# Minibinder mutations against a HIT family protein

The target is a HIT family protein from Pseudomonadota.

Target sequence: MIIIDAQEPDYPGFCRVIWRDHVREMSDLTADEQQRLMALVFTVERALRSHFTPDKINLASFGNQVPHLHWHVIPRFTQDRHFPNPVWATASRDEGYRPRVTSEELRDLINSFME

Starting binder: PPELLFKPEDLAEVIEREMREEGRITGFQALLLYILKEKNPELYRIAVAAVEREERRFRRRRR

Here is the predicted structure of the unmutated complex.
Amino acid sequence: MIIIDAQEPDYPGFCRVIWRDHVREMSDLTADEQQRLMALVFTVERALRSHFTPDKINLASFGNQVPHLHWHVIPRFTQDRHFPNPVWATASRDEGYRPRVTSEELRDLINSFME
Amino acid sequence: PPELLFKPEDLAEVIEREMREEGRITGFQALLLYILKEKNPELYRIAVAAVEREERRFRRRRR
């Protein structure tokens, strides 16, 4: 499994968790594989919650552009650029709240929650 | 263990490594290429060239 920093300017801490073998849908995975993937997604969620104290975490698995199984993990704030809308919708404001974090800090944060 | 690919160079390295083993672009590599194209178009073009080179190598080995 792979974790990336999405590096979206409006959403510091936005990560993607990517299944390595080509699989399109969660139900194409075995029950054990599903549990391992979601455990990692929840580890990333816990790490982001601990550091950012967001108003909400958004979890989503789309794949319309590239149909390879992956999850988005997005810290959301009531004053972020799109709140209460999805981050792919029309922006709610010209400038949103975006806490500062570097990719290196984010990597160290997530690593600290890995066993 | 999960790999943390937090720089565009990390994405390109994984794409090239996987391509050397598979000889074909997979959905995983396609996703990484799509992300790389958004984040670093120059490095994306280099990665695509590497993918095409490895595809040609694999075609020549099939008999």

All structures here are predicted, and the binding outcomes are computed from them, not measured.

## 1. G27Q

The predicted outcome of G27Q is a large loss of binding. Gly27, in the binder's second helix, only grazes target His22, Val66 and His68, and with glutamine there the complex cannot be modelled reliably. There is probably too little room for a side chain.

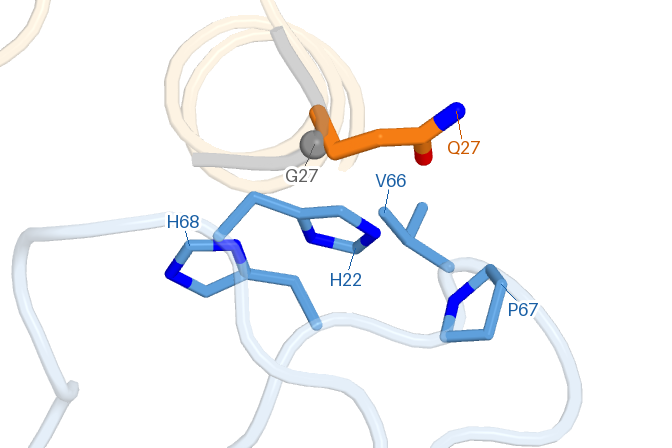
G27Q beside target His22, Val66 and His68, with the old residue in gray, the new in orange and the target's in blue. Here and below, any dashes link polar atoms that lie close in one sampled model; the text counts only contacts that most of the models share.

## 2. F6D

Computed binding after F6D is far worse than that of the running best, still the starting design. Phe6, in the binder's N-terminal loop, rests on a largely nonpolar patch that includes target Ile3, Leu106 and Ile110. The aspartate variant finds no convincing placement, plausibly because burying a charge there is costly.

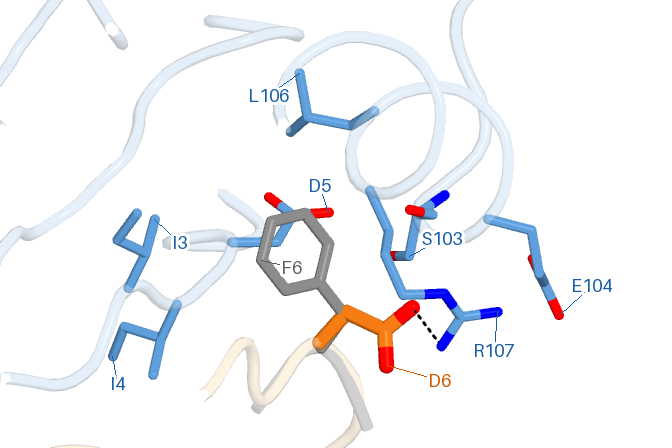
F6D with target Ile3, Ile4, Leu106 and Arg107.

## 3. L4Q

L4Q sends predicted binding sharply upward and joins the running best. Binder Leu4 lay against target Ile3, Arg107, Ile110 and Met114, whereas Gln4 pairs its backbone with that of Ile3. Binder Leu5 now reaches target Ile3, Leu106 and Arg107, while binder Pro2 leaves target Leu40 and Met114. The loop seems to slip by a residue, so the gain may come from its new seating more than from glutamine's own contacts.

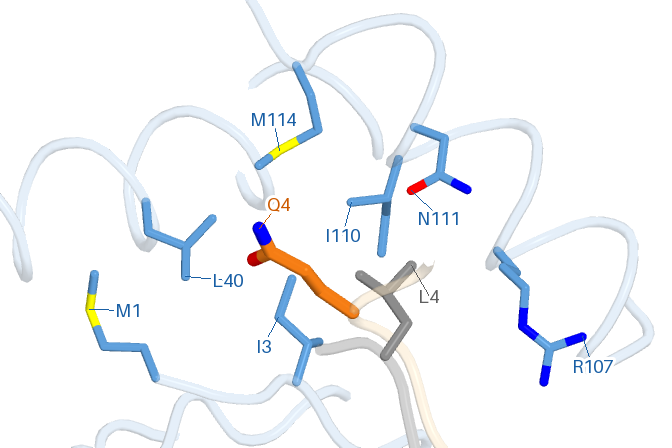
L4Q with target Ile3, Arg107, Ile110 and Met114.

## 4. E22R

Carrying E22R, the modelled complex appears more stable than the running best, and the mutation is kept. Glu22, in the binder's first helix, had no lasting partner on the target, but Arg22 forms a salt bridge with target Asp21. The added charge pair likely explains the gain.

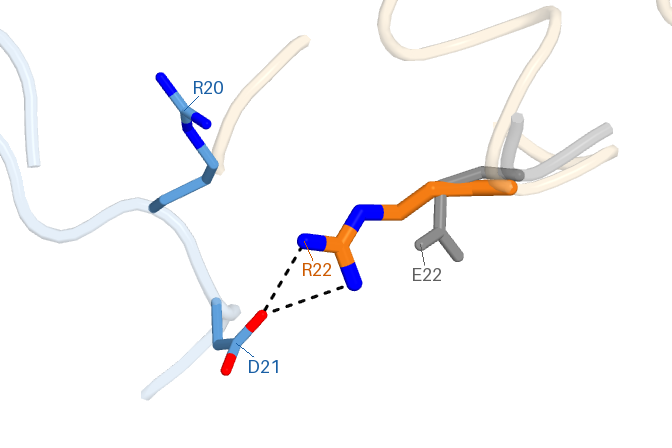
E22R with target Arg20 and Asp21.

## 5. F28M

F28M hurts predicted binding and is dropped. In the binder's second helix, either residue touches target Ile2, Ile18, Arg20 and His68 and hydrogen-bonds to His68 through its backbone. Nearby packing shifts: binder Leu31 loses target His68, and binder Leu32 replaces Leu11 against target Ile4. A rigid ring may fill this site better than a flexible chain.

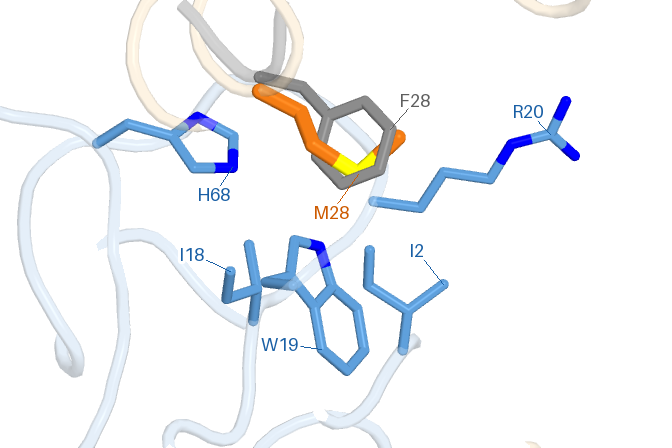
F28M among target Ile2, Ile18, Arg20 and His68.

## 6. L31I

The computed result of L31I is a loss of binding, so leucine stays. Both side chains reach from the binder's second helix to target Ile18, Val66, His68 and His70, so the contacts do not explain the difference. Isoleucine branches closer to the backbone, which may suit the helix or the pocket less well.

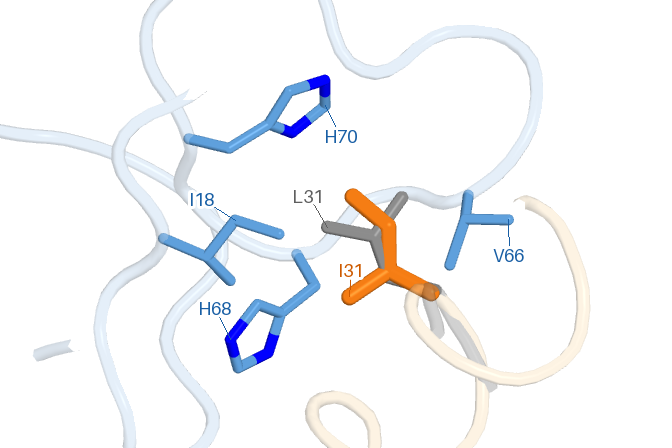
L31I with target Ile18, Val66, His68 and His70.

## 7. L32Y

After L32Y, binding is expected to be far worse than that of the running best. Binder Leu32 leans on target Ile2, and the tyrosine variant yields no dependable complex. Its larger, polar-tipped ring probably crowds this spot.

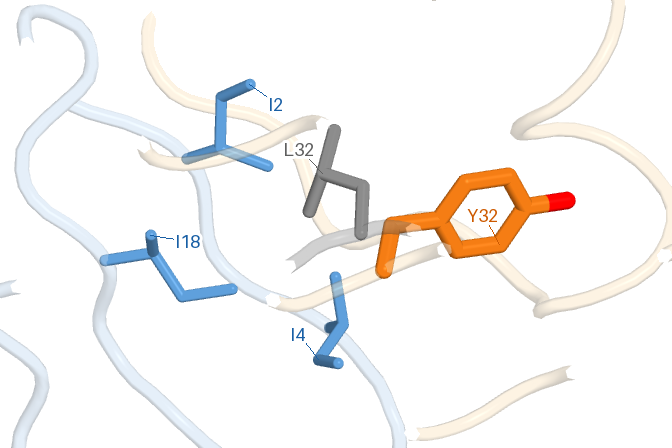
L32Y near target Ile2, Ile4 and Ile18.

## 8. I46E

I46E moves predicted binding in neither direction and is not adopted. Neither residue keeps contact with the target from the binder's third helix, which presumably is why the charge is tolerated.

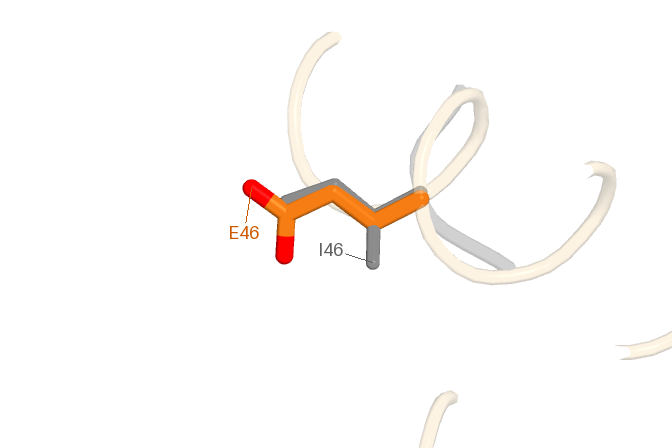
I46E, with no target residue near enough to draw.

## 9. F6I

With F6I, the modelled complex appears about as stable as the running best, which keeps phenylalanine. Binder Phe6 has moved since round 2: it now lies on target Ile2 and pairs with the backbone of target Ile3 and Asp5. Isoleucine does the same, and binder Leu5 adds a contact with target Ile4. Much of this position's hold thus seems to come from its backbone.

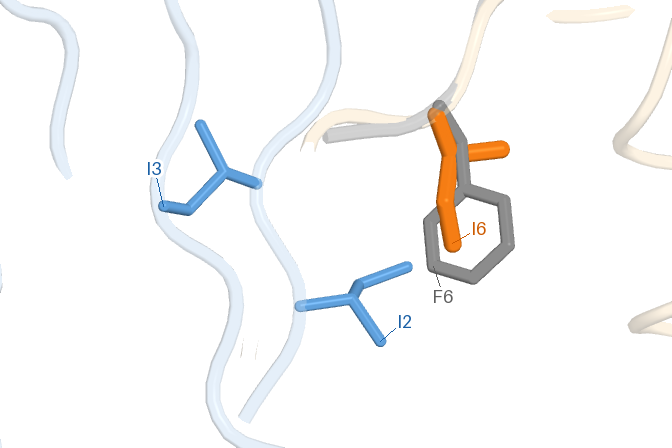
F6I beside target Ile2 and Ile3.

## 10. K7T

K7T neither helps nor hurts computed binding and is left out. Lys7, in the binder's loop, touches target Ser103, while threonine only brushes target Gln7, Ser103 and Arg107. The lysine contact apparently contributes little.

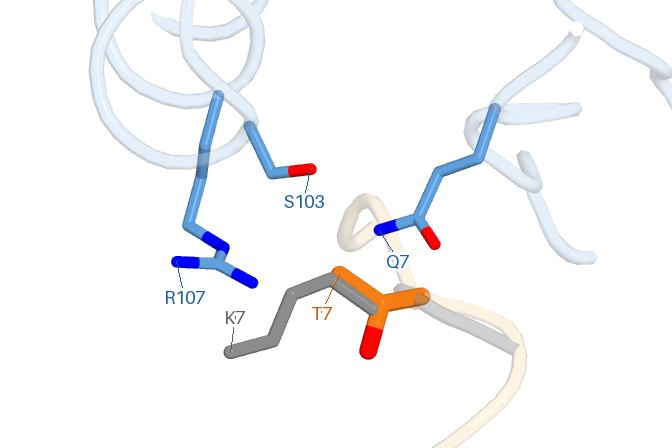
K7T with target Gln7, Ser103 and Arg107.

## 11. L5K

The predicted outcome of L5K is a large loss of binding. Binder Leu5 nestles among target Ile3, Asp5, Leu106 and Arg107, and with lysine the binder has no trustworthy position. As in round 2, a charge aimed at this largely nonpolar patch is the likely cause.

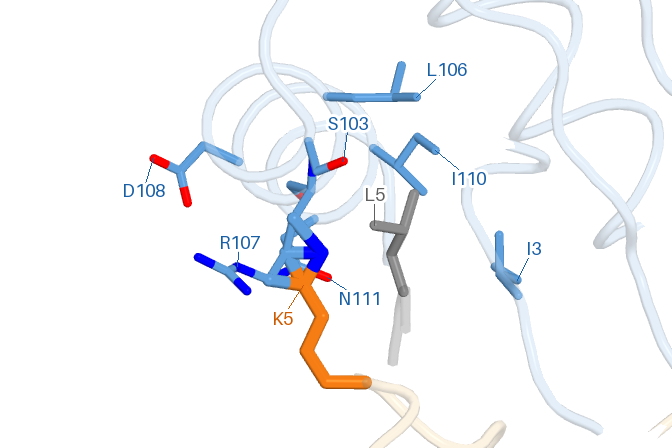
L5K with target Ile3, Leu106, Arg107 and Ile110.

## 12. F6Y

Predicted binding after F6Y is better than that of the running best, so it is carried forward with L4Q and E22R. Binder Tyr6 retains the contact with target Ile2 and the backbone pairing with Ile3 and Asp5. Binder Pro1 newly settles against target Ile2 and Arg20. That may contribute, but the contacts show no direct role for the added hydroxyl.

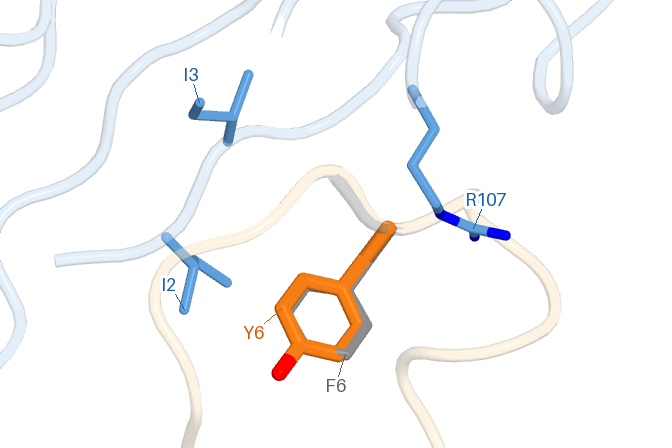
F6Y with target Ile2, Ile3 and Arg107.

## 13. E18P

E18P drives computed binding steeply downward. Binder Glu18 lies against target Arg20 and forms a salt bridge with it, while the proline variant gives no reliable complex. Proline removes the charge and probably distorts the first helix, and this round cannot separate those effects.

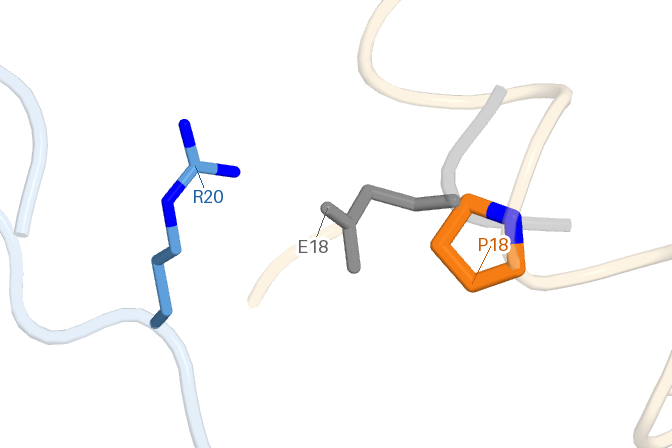
E18P beside target Arg20.

## 14. L5M

Carrying L5M, the modelled complex appears less stable than the running best. Methionine occupies the same patch as leucine and reaches target Ile110, but gives up target Ser103 and the backbone hydrogen bond to Arg107. Binder Asp10 also loses its salt bridge with target Arg107, and binder Pro1 leaves target Ile2 and Arg20. Shape seems to matter here as well as nonpolar character.

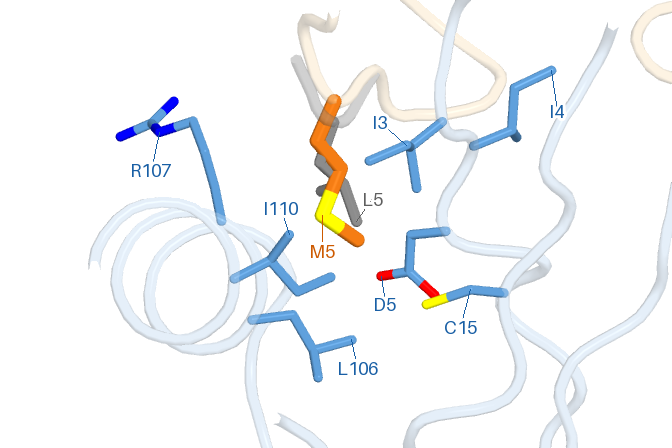
L5M with target Ile3, Asp5, Leu106, Arg107 and Ile110.

## 15. P8Q

P8Q hurts predicted binding and is dropped. Pro8 begins the binder's first helix, against target Gln7. Glutamine keeps that contact and adds hydrogen bonds to target Ala6 and Gln7, but binder Lys39 loses its bond to Ala6, and binder Pro1 again disengages. Proline's rigidity may be worth more than the new bonds.

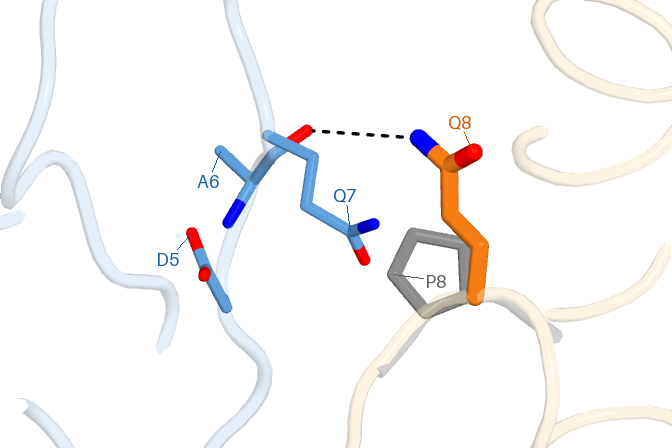
P8Q with target Asp5, Ala6 and Gln7.

## 16. Q4F

The computed result of Q4F is a loss of binding, so glutamine stays. Binder Phe4 preserves the backbone pairing with target Ile3 and adds packing against Ile3 and Met114. However, binder Glu3 parts from target Met1, and binder Pro1 from target Ile2 and Arg20. Fitting the ring may unsettle the binder's N-terminus.

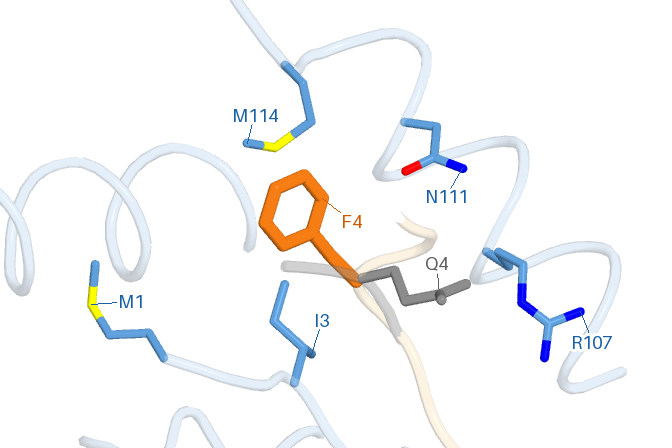
Q4F with target Met1, Ile3 and Met114.

## 17. L11R

After L11R, binding is predicted to be far worse than that of the running best. Leu11, in the binder's first helix, covers target Ile4, and the arginine variant cannot be placed with any certainty. A long, charged side chain probably disrupts this nonpolar contact.

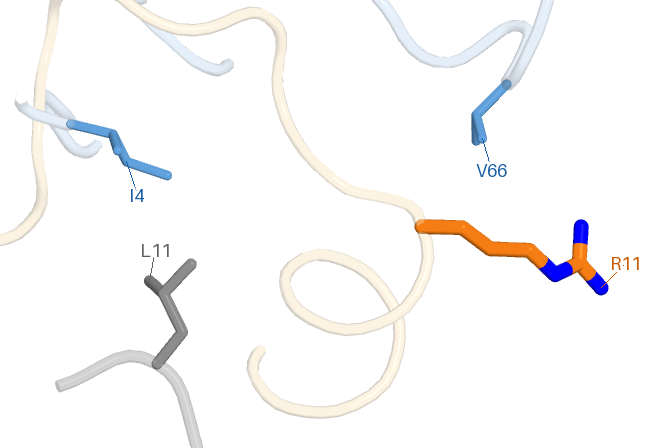
L11R laid onto the earlier design's pose, with target Ile4 and Val66.

## 18. G27Y

G27Y pushes predicted binding far downward. Where binder Gly27 only skimmed the target, tyrosine presses against target His22, Pro67 and His68, and the backbone of binder Phe28 loses its hydrogen bond to His68. Together with round 1, this suggests that bulk keeps the second helix from approaching closely.

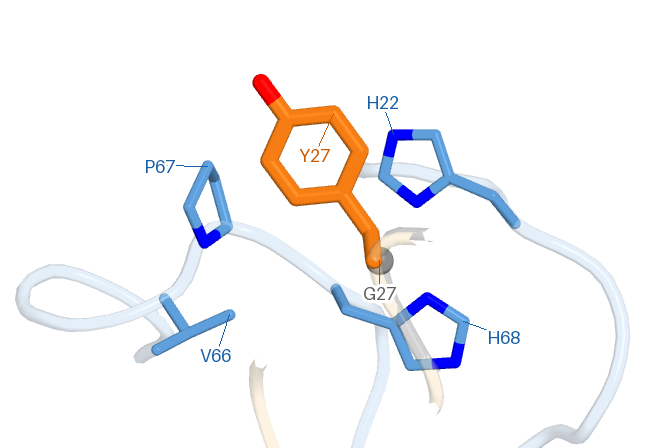
G27Y with target His22, Val66, Pro67 and His68.

## Final design

The best design overall carries L4Q, E22R and F6Y. Its interface is modelled with confidence, and it is predicted to bind far better than the starting design.

Final binder: PPEQLYKPEDLAEVIEREMRERGRITGFQALLLYILKEKNPELYRIAVAAVEREERRFRRRRR

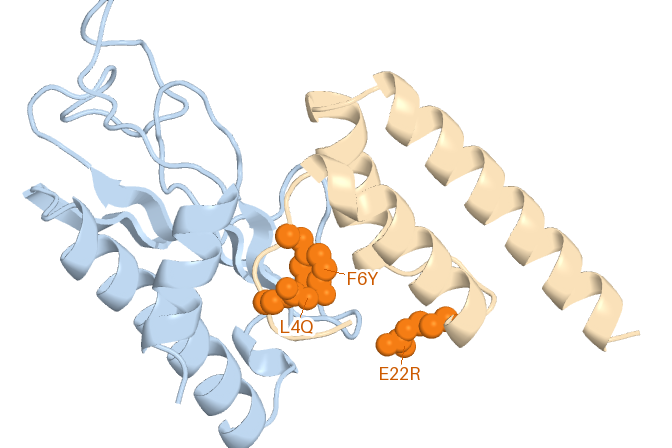
The whole final complex, with the target in pale blue, the binder in pale orange and the mutated side chains as orange spheres.

## What this target wants from a binder

The predictions favor a binder loop that pairs its backbone with target Ile3 and Asp5 and sets a leucine, from position 5, against target Ile3, Leu106 and Arg107. In that loop, glutamine does better than leucine or phenylalanine at position 4, and tyrosine does best of those tried at position 6.

In the binder's first helix, they favor Pro8, a nonpolar Leu11 over target Ile4, and complementary charges: Glu18 for target Arg20, and Arg22 for target Asp21. In the second helix, they favor a tiny Gly27, an aromatic Phe28, and leucines at 31 and 32, which together face target Ile2, Ile18, Val66 and His68.

They disfavor charges on the nonpolar patches, added bulk at binder positions 27 and 32, and proline at 18. Even conservative swaps at binder positions 5, 28 and 31 lower predicted binding, and extra contacts at a mutated residue may not repay those lost elsewhere.